An acidic patch is a hard thing to grip: its carboxylates are comfortable in water, and a binder that covers them must offer something in return. The site here, on an SRCR domain-containing protein from Deuterostomia, is a cluster of loops mixing such acids with a tyrosine, an arginine and some small nonpolar residues. The binder is a nanobody.

Target sequence: MQHTVILLTVRLVGGQASNEGRIEVYHDGQWGTVCDDYWDDNDASVICRQLGFGSSGTAFGSANFGEGSGEIWYDDVACSGHEANIDECGSRGWGIHNCVHGEDAGVFCSTSTGDDPSTV

Starting nanobody: QVQLVESGGGLVQAGGSLRLSCAASGIISSLFKIGWYRQAPGKERELVAGIKLDNDYPYYADSVKGRFTISRDNAKNTVYLQMNSLKPEDTAVYYCAANDRRTPYQEYWGQGTQVTVSS

Modelled complex:
């Protein structure tokens, strides 16, 4: 039995590695996407921290990692960059958006804080 | 201030075509997208198509993909929506809207233009 509770409410899809991809959020029994309206590096960094990759993320938009399907759960996400989880950030509310999947947001997460000599 | 003026609406038979125009004026240097929305009587306003202004990236609702094409004339600050293969379900007031980086979470709206598709 694992002693660790794993909260799988966010995932990255469509990247070449586990530290990048289209953001998908689990809500109401479905994985859905995030719209890129006002999507920025503060927002991306919150996602990257939530997933355990570190404190630095780079925002992508316009379905850079491919279009998702189904629901668009978040729009106008307004993270300060300090939040532990995306659900602590402002937004329009679950499933309230003016977007299509051609506007799906993504991230690239740093695998280190820049202190790793192997990445210089 | 941003002003958006739509034109090109009208009455057309099913299977026909229309071209809508959205002319933007005023302080428009920080707009980052312009989109078309529609609202039929008794329904919520819905996104139809739009274009990202920094790279002219178009995006479409599934219901119009393959039938509608959005384009931009940068010299005229005008966005066009070419609507082909029109269906009665496309009948609505079509609105142009824009998003501005300087006023986050606000949209600028035009007055709308009526499109009526007869069967």
């Amino acid at each position: 039995m694992q002693h660790t509770v794993i909260l799988l409410t966010v995932r990255l899809v469509g990247g070449q590695a586990s530290n990048e991809g289209r953001i998908e959020v689990y809500h109401d029994g479905q994985w859905g996407t995030v719209c890129d309206d006002y999507w920025d590096d503060n927002d991306a960094s919150v996602i990257c921290r939530q997933l355990g990759f570190g404190s630095s993320g780079t925002a992508f938009g316009s379905a850079n990692f491919g279009e998702g399907s189904g629901e668009i759960w978040y729009d106008d996400v307004a993270c300060s960059g300090h939040e532990a989880n995306i659900d602590e950030c402002g937004s329009r509310g679950w499933g309230i958006h003016n977007c299509v999947h051609g506007e799906d947001a993504g991230v690239f997460c740093s695998t280190s804080t820049g202190d790793d000599p192997s990445t210089v | 201030q941003v002003q958006l003026v739509e034109s090109g609406g009208g009455l057309v038979q099913a299977g026909g075509s229309l071209r809508l125009s959205c002319a933007a004026s005023g302080i428009i240097s920080s707009l980052f997208k312009i989109g078309w929305y529609r609202q039929a009587p008794g329904k919520e306003r819905e996104l139809v198509a739009g274009i990202k202004l920094d790279n002219d990236y178009p995006y479409y609702a599934d219901s119009v993909k393959g039938r509608f094409t959005i384009s931009r004339d940068n010299a005229k600050n005008t966005v066009y929506l070419q609507m082909n293969s029109l269906k009665p379900e496309d009948t609505a007031v079509y609105y142009c809207a824009a998003n501005d980086r300087r006023t986050p979470y606000q949209e600028y709206w035009g007055q709308g233009t009526q499109v009526t598709v007869s069967s």

Every structure and binding effect below is predicted, and none is measured. Numbering runs sequentially along each chain, without an antibody scheme. Mutations are always in the binder, and each design is built on and compared with the best so far, the incumbent.

Problem: What does Y57S/T103G/E107L do? In CDR2, Tyr57 hydrogen-bonds to the backbone of target Ser62 and Gly102. In CDR3, Thr103 grazes target Tyr38, while Glu107 pairs with target Arg92 and hydrogen-bonds to Asn98.

Solution: The design scores far below the start, and the model cannot place it reliably. Serine lacks tyrosine's reach and leucine has no charge, so either loss could be responsible.

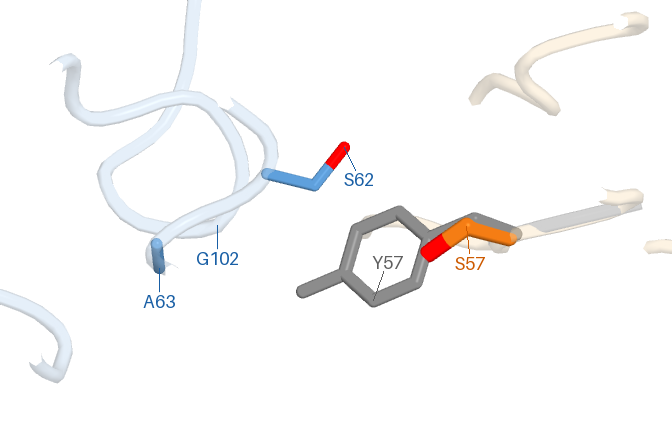
Y57S overlaid on the incumbent's pose near target Ser62, Ala63 and Gly102, with the old side chain gray, the new orange and the target blue. Throughout, dashed lines are the polar contacts of just the one model drawn; the description keeps to bonds found in a majority of the models.

Problem: How does F32Y/Y57D/P104I fare? Phe32 in CDR1 and Pro104 in CDR3 both rest against target Tyr38, and Tyr57 bonds to the target's backbone.

Solution: By the model it is far less likely to bind, with no dependable pose. A short, negative aspartate seems a poor substitute for Tyr57 on an acidic surface, but no mutation is isolated.

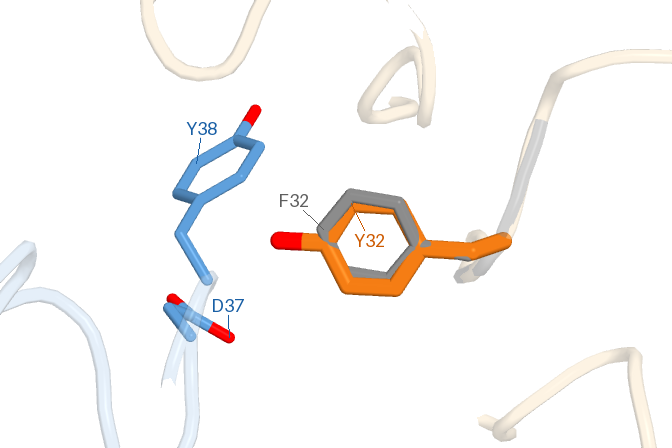
F32Y overlaid on the incumbent's pose beside target Asp37 and Tyr38.

Problem: What happens with T103R alone, where threonine only brushes target Tyr38?

Solution: It scores about level with the start, which remains the incumbent. Arginine makes the same glancing contact, and its charge apparently finds no partner.

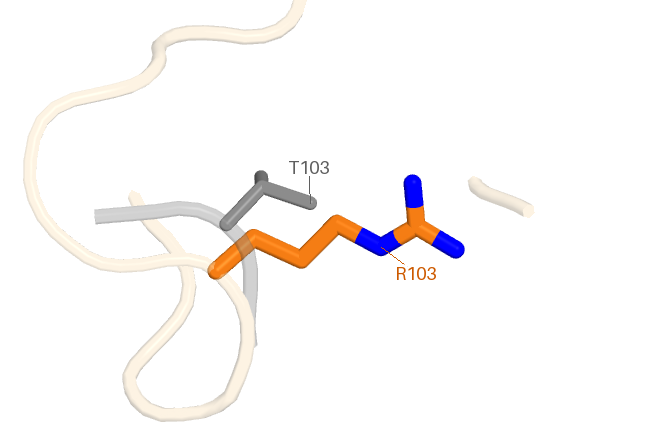
T103R, with no target residue near enough to draw.

Problem: Does Y59F matter? Tyr59 in CDR2 lies against target Val100 and Glu103.

Solution: This design scores above the start and becomes the incumbent. Phe59 keeps both contacts and adds target Gly102. The hydroxyl had no evident hydrogen bond to the target, so removing it may spare the cost of stripping its water.

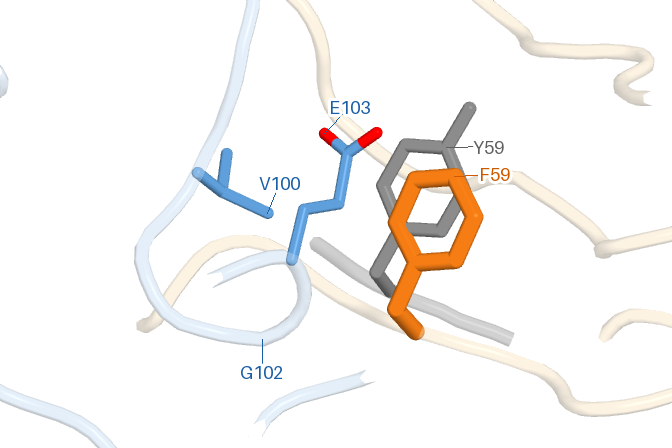
Y59F with target Val100, Gly102 and Glu103.

Problem: What about F59Y/N99G/T103I? Phe59 covers target Val100, Gly102 and Glu103, while Asn99 and Thr103 in CDR3 skim target Tyr38.

Solution: The model rates it less likely to bind. Tyr59 loses the Gly102 contact, and the other two positions stay peripheral. That fits a preference for phenylalanine, though glycine could also loosen CDR3.

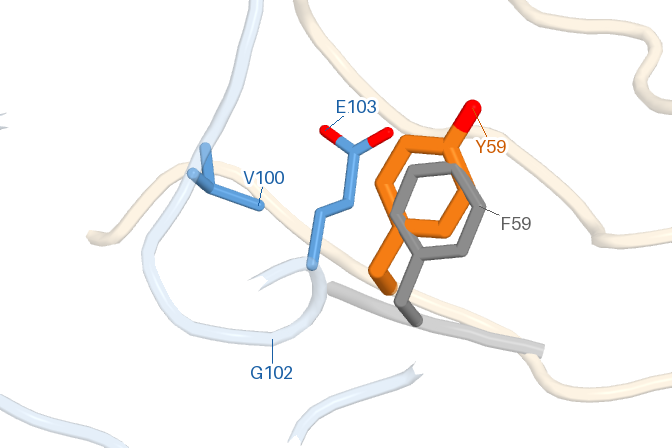
F59Y with target Val100, Gly102 and Glu103.

Problem: What comes of F32Y/N99K/T103R? Phe32 leans on target Tyr38, which Asn99 and Thr103 hardly reach.

Solution: The design scores above the incumbent, and all three mutations carry forward. Tyr32 adds a hydrogen bond to target Asp37. Lys99 lies along target Asp37 and Tyr38, forms a salt bridge with Asp37 and hydrogen-bonds to Asn98, though it nears the like-charged Arg92. Arg103 merely grazes target Asp40. Giving Asp37 new partners plausibly outweighs a few contacts lost elsewhere.

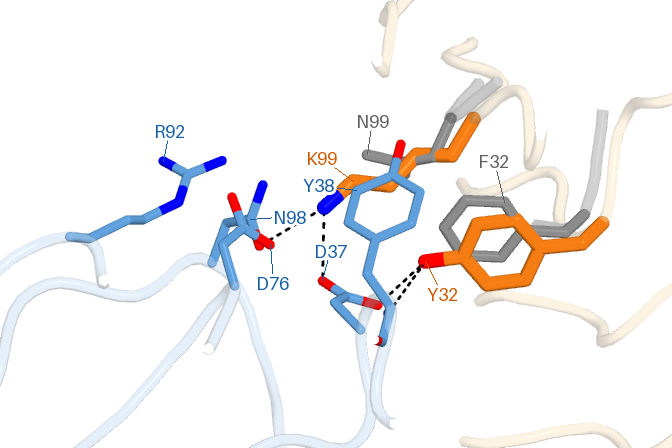
N99K and F32Y among target Asp37, Tyr38, Asp76, Arg92 and Asn98.

Problem: How does F59Y/Y105R/Q106Y compare? Phe59 sits on the target's Val100 patch; in CDR3, Tyr105 rests on target Tyr38 and Gln106 brushes it.

Solution: It scores below the incumbent. Arg105 leaves Tyr38 and bonds to the backbone of target Asp76, while Tyr106 stays marginal. Tyr59 keeps every contact this time, Gly102 included. The restored hydroxyl or the lost ring at 105 could explain the decline.

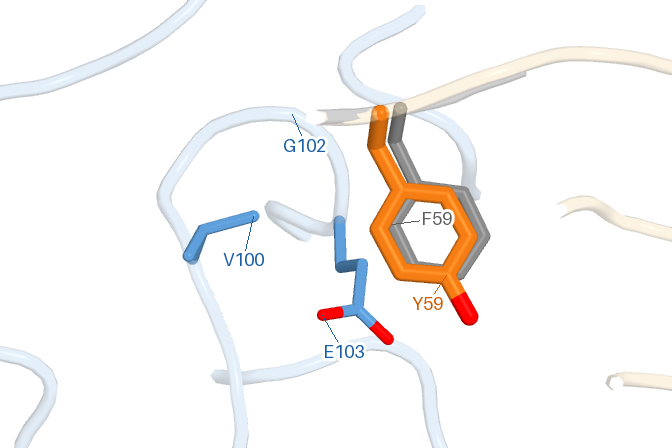
F59Y beside target Val100, Gly102 and Glu103.

Problem: What does K99N do by itself? Lys99 contacts target Asp37, Tyr38 and Asn98, close to Arg92.

Solution: Binding becomes less likely, by the model. Asn99 hydrogen-bonds to target Tyr38, but the salt bridge goes, as does the bond from binder Tyr32 to target Asp37. This single reversal shows that lysine contributes, probably through its reach and charge.

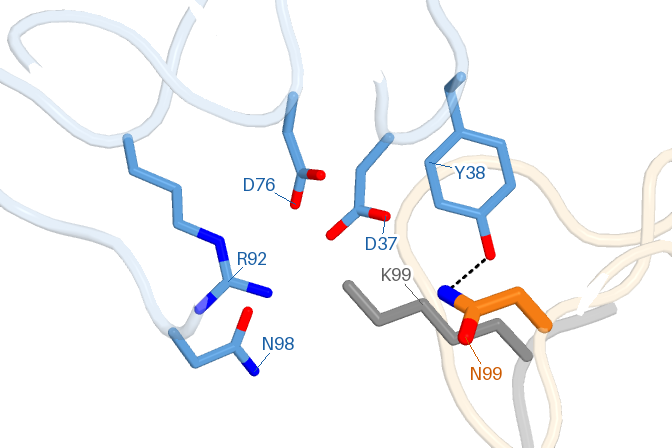
K99N among target Asp37, Tyr38, Asp76, Arg92 and Asn98.

Problem: What follows from K33Y? Lys33 in CDR1 forms salt bridges with target Asp37 and Glu103.

Solution: The design falls far below the incumbent, and its placement is uncertain. A bulky neutral ring presumably leaves both carboxylates without the charge they shared.

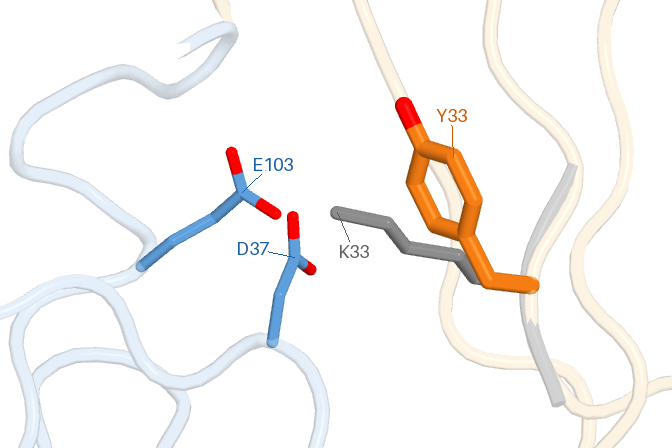
K33Y overlaid on the incumbent's pose with target Asp37 and Glu103.

Problem: Where does R103K/Y105Q/Q106G land? Arg103 skims target Asp40, Tyr105 lies against target Tyr38, and Gln106 grazes that same ring.

Solution: It scores below the incumbent. Lys103 makes a backbone hydrogen bond to target Tyr38, Gln105 shifts to target Asp76, and Gly106 remains peripheral. Binder Lys99 trades its Asn98 bond for a bridge to Asp76. Losing the ring at 105 is again a possible cause, as is glycine's flexibility.

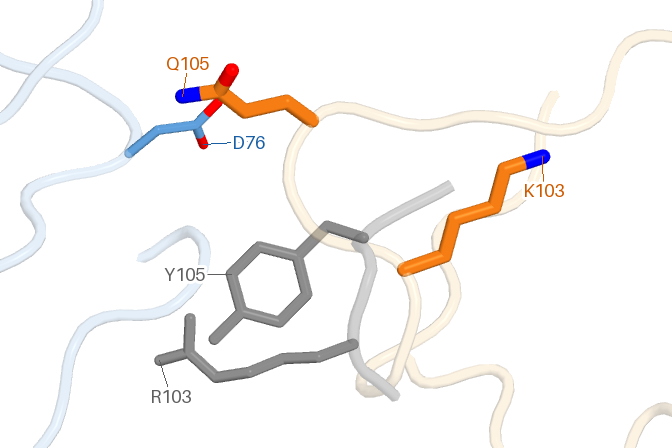
Y105Q and R103K with target Asp76, the old binder overlaid on the new pose.

Problem: What is the effect of Y32H? Tyr32 hydrogen-bonds to target Asp37 and rests on Tyr38.

Solution: The model finds this design less likely to bind. His32 holds no lasting contact with the target, which suggests that its shorter side chain cannot span the gap.

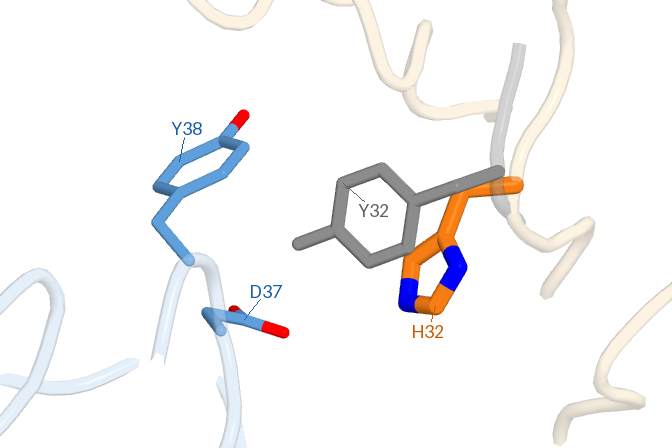
Y32H beside target Asp37 and Tyr38.

Problem: How does R101K/R103I/E107R do? In CDR3, Arg101 and Arg103 lightly touch target Tyr38 and Asp40 respectively, and Glu107 pairs with target Arg92.

Solution: It scores far below the incumbent. Lys101 stays marginal and Ile103 bonds through its backbone to target Tyr38. Arg107 hydrogen-bonds to target Asn98 but sets a positive charge beside Arg92. Turning attraction into repulsion is the likeliest cause, though it is not tested alone.

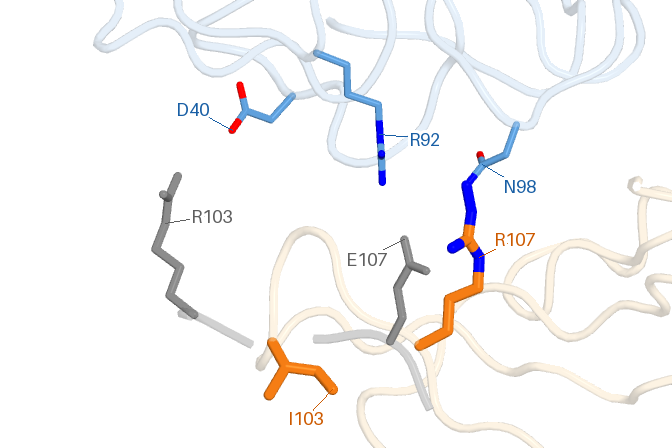
E107R and R103I with target Asp40, Arg92 and Asn98.

Problem: What does S30R/L31I/Q106A change? Ser30 and Leu31 in CDR1 have no persistent target contact, and Gln106 only brushes target Tyr38.

Solution: The design scores above the incumbent and replaces it. None of the new side chains holds on to the target, so direct contacts do not explain the gain. Elsewhere, binder Tyr57 settles against target Gly102, and Lys99 exchanges its Asn98 bond for a bridge to target Asp76. Binder Tyr32 leaves target Tyr38 and now bonds to Asp36. The loops may have shifted.

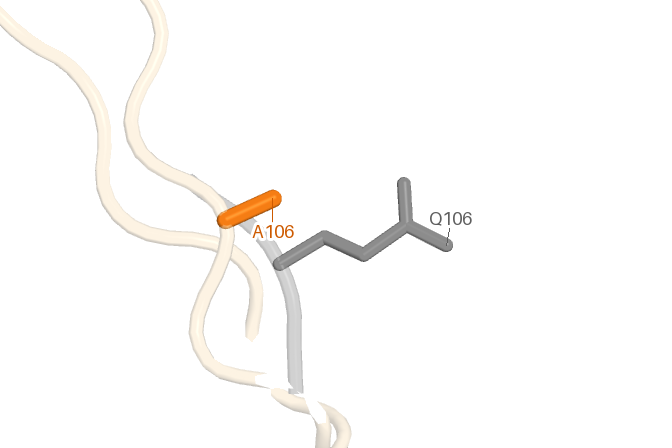
Q106A, with no target residue close enough to show.

Problem: What about D100Q/R101E/Y105E? Binder Asp100 bonds through its backbone to target Tyr38, Arg101 grazes that residue, and Tyr105 lies against target Tyr38 and Asp76.

Solution: This one is less likely to bind, by the model. Gln100 keeps the backbone bond and Glu101 stays peripheral, while Glu105 retains Tyr38 but loses Asp76. The added negative charge may sit poorly near the target's acids.

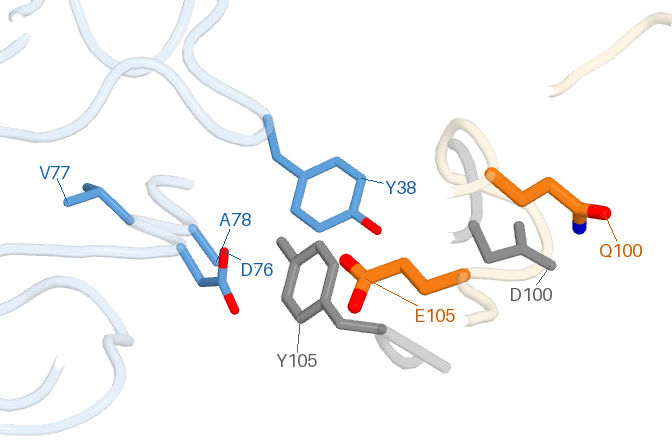
Y105E and D100Q with target Tyr38, Asp76, Val77 and Ala78.

Problem: How does Y32F/F59I/R101D turn out? Tyr32 bonds to target Asp36 and leans on Asp37, Phe59 covers the target's Val100 patch, and Arg101 skims target Tyr38.

Solution: It scores far below the incumbent. Phe32 and Asp101 only brush target Tyr38, Ile59 loses target Val100, and binder Tyr57 loses both bonds to the target's backbone. Isoleucine may support its neighbor less well than a flat ring does, but the mutations cannot be separated.

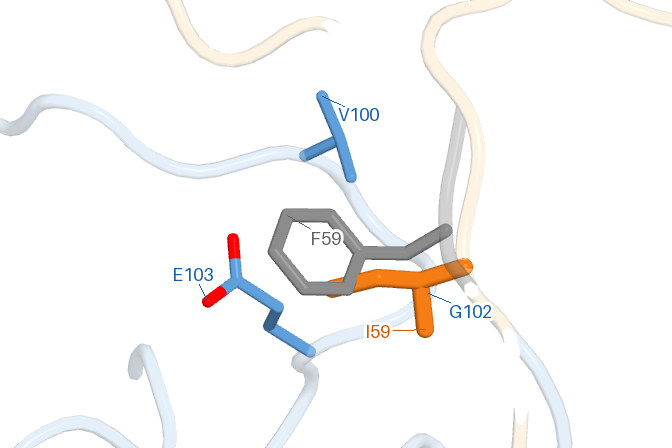
F59I with target Val100, Gly102 and Glu103.

Problem: What does Y32R do where tyrosine meets target Asp36 and Asp37?

Solution: By the model, binding is far less likely. Yet Arg32 forms a salt bridge with target Asp37 and bonds to the backbone of Asp36, and binder Tyr57's loss of contact with Gly102 hardly explains so large a drop. Perhaps tyrosine's rigid shape matters, or Asp37 is already well served by binder Lys33 and Lys99.

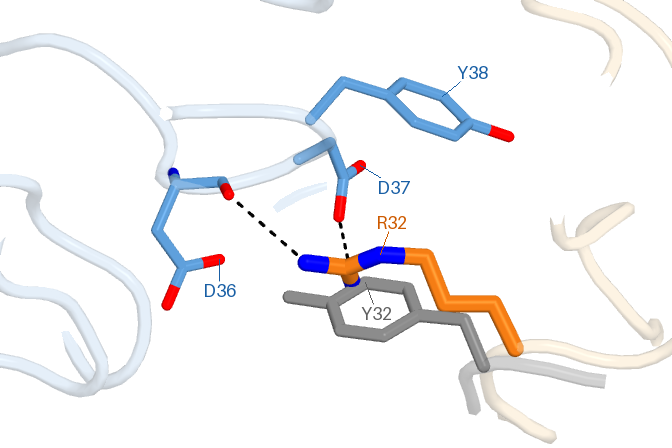
Y32R with target Asp36, Asp37 and Tyr38.

Problem: What results from K52R/R101G/E107R? Lys52 in CDR2 pairs with target Asp36 and bonds to Ser62, Arg101 grazes target Tyr38, and Glu107 engages target Arg92 and Asn98.

Solution: The design scores far below the incumbent and has no trustworthy pose. Charge reversal at 107 is again a suspect, so this says little about arginine at 52.

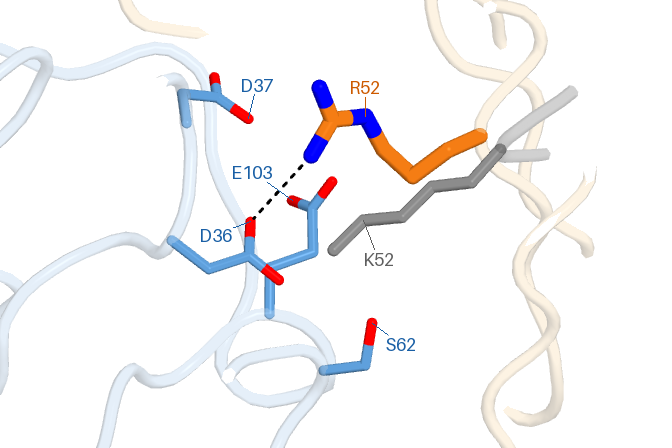
K52R overlaid on the incumbent's pose with target Asp36, Asp37, Ser62 and Glu103.

Problem: How does K99Y fare? Lys99 lies along target Tyr38 and bridges Asp37 and Asp76, near Arg92.

Solution: The model judges it far less likely to bind and cannot settle on a pose. Like asparagine, tyrosine lacks the charge for these acids, and its bulk may add crowding.

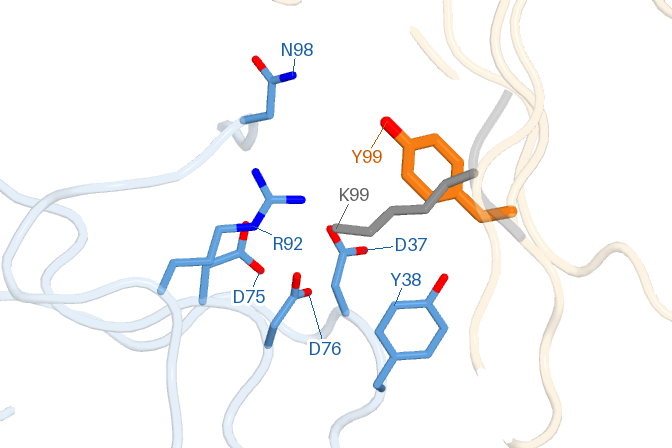
K99Y overlaid on the incumbent's pose among target Asp37, Tyr38, Asp75, Asp76, Arg92 and Asn98.

The best design overall carries S30R/L31I/F32Y/Y59F/N99K/T103R/Q106A. It scores far above the start, with moderate confidence in its predicted interface.

Final nanobody: QVQLVESGGGLVQAGGSLRLSCAASGIISRIYKIGWYRQAPGKERELVAGIKLDNDYPFYADSVKGRFTISRDNAKNTVYLQMNSLKPEDTAVYYCAAKDRRRPYAEYWGQGTQVTVSS

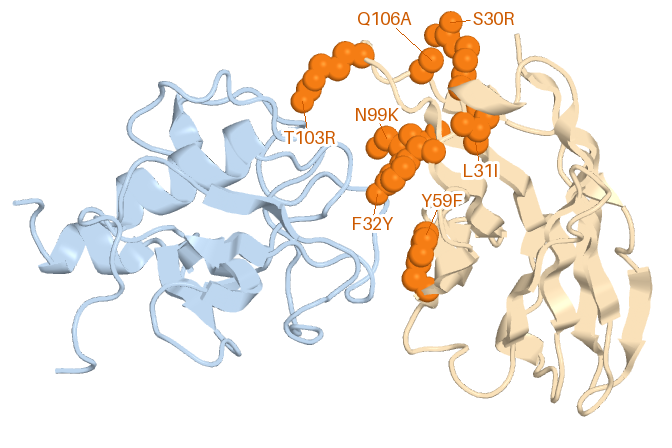
The final complex, with the target pale blue, the binder pale orange and side chains that differ from the start as orange spheres.

The predictions favor charges matched to particular partners. Binder Lys33 serves target Asp37 and Glu103, Lys99 serves Asp37 and Asp76, and Lys52 serves Asp36, while binder Glu107 answers target Arg92. Single mutations support Lys33 and Lys99; the case for the other two rests on contacts and combined mutations.

Around those charges, the model prefers rings: tyrosine at 32 to hydrogen-bond to the target's acids, phenylalanine at 59 over target Val100 and, less certainly, tyrosines at 57 to reach the target's backbone and at 105 against target Tyr38 and Asp76. Framework residues Tyr37, Leu47 and Lys65 also contact the target but go untested.

The changes to avoid, by these predictions, are neutral replacements for Lys33 or Lys99, histidine or arginine at 32, and probably a positive charge at 107 or short side chains at 57. Even on this acidic surface, an extra positive charge appears to help only where its position and shape fit.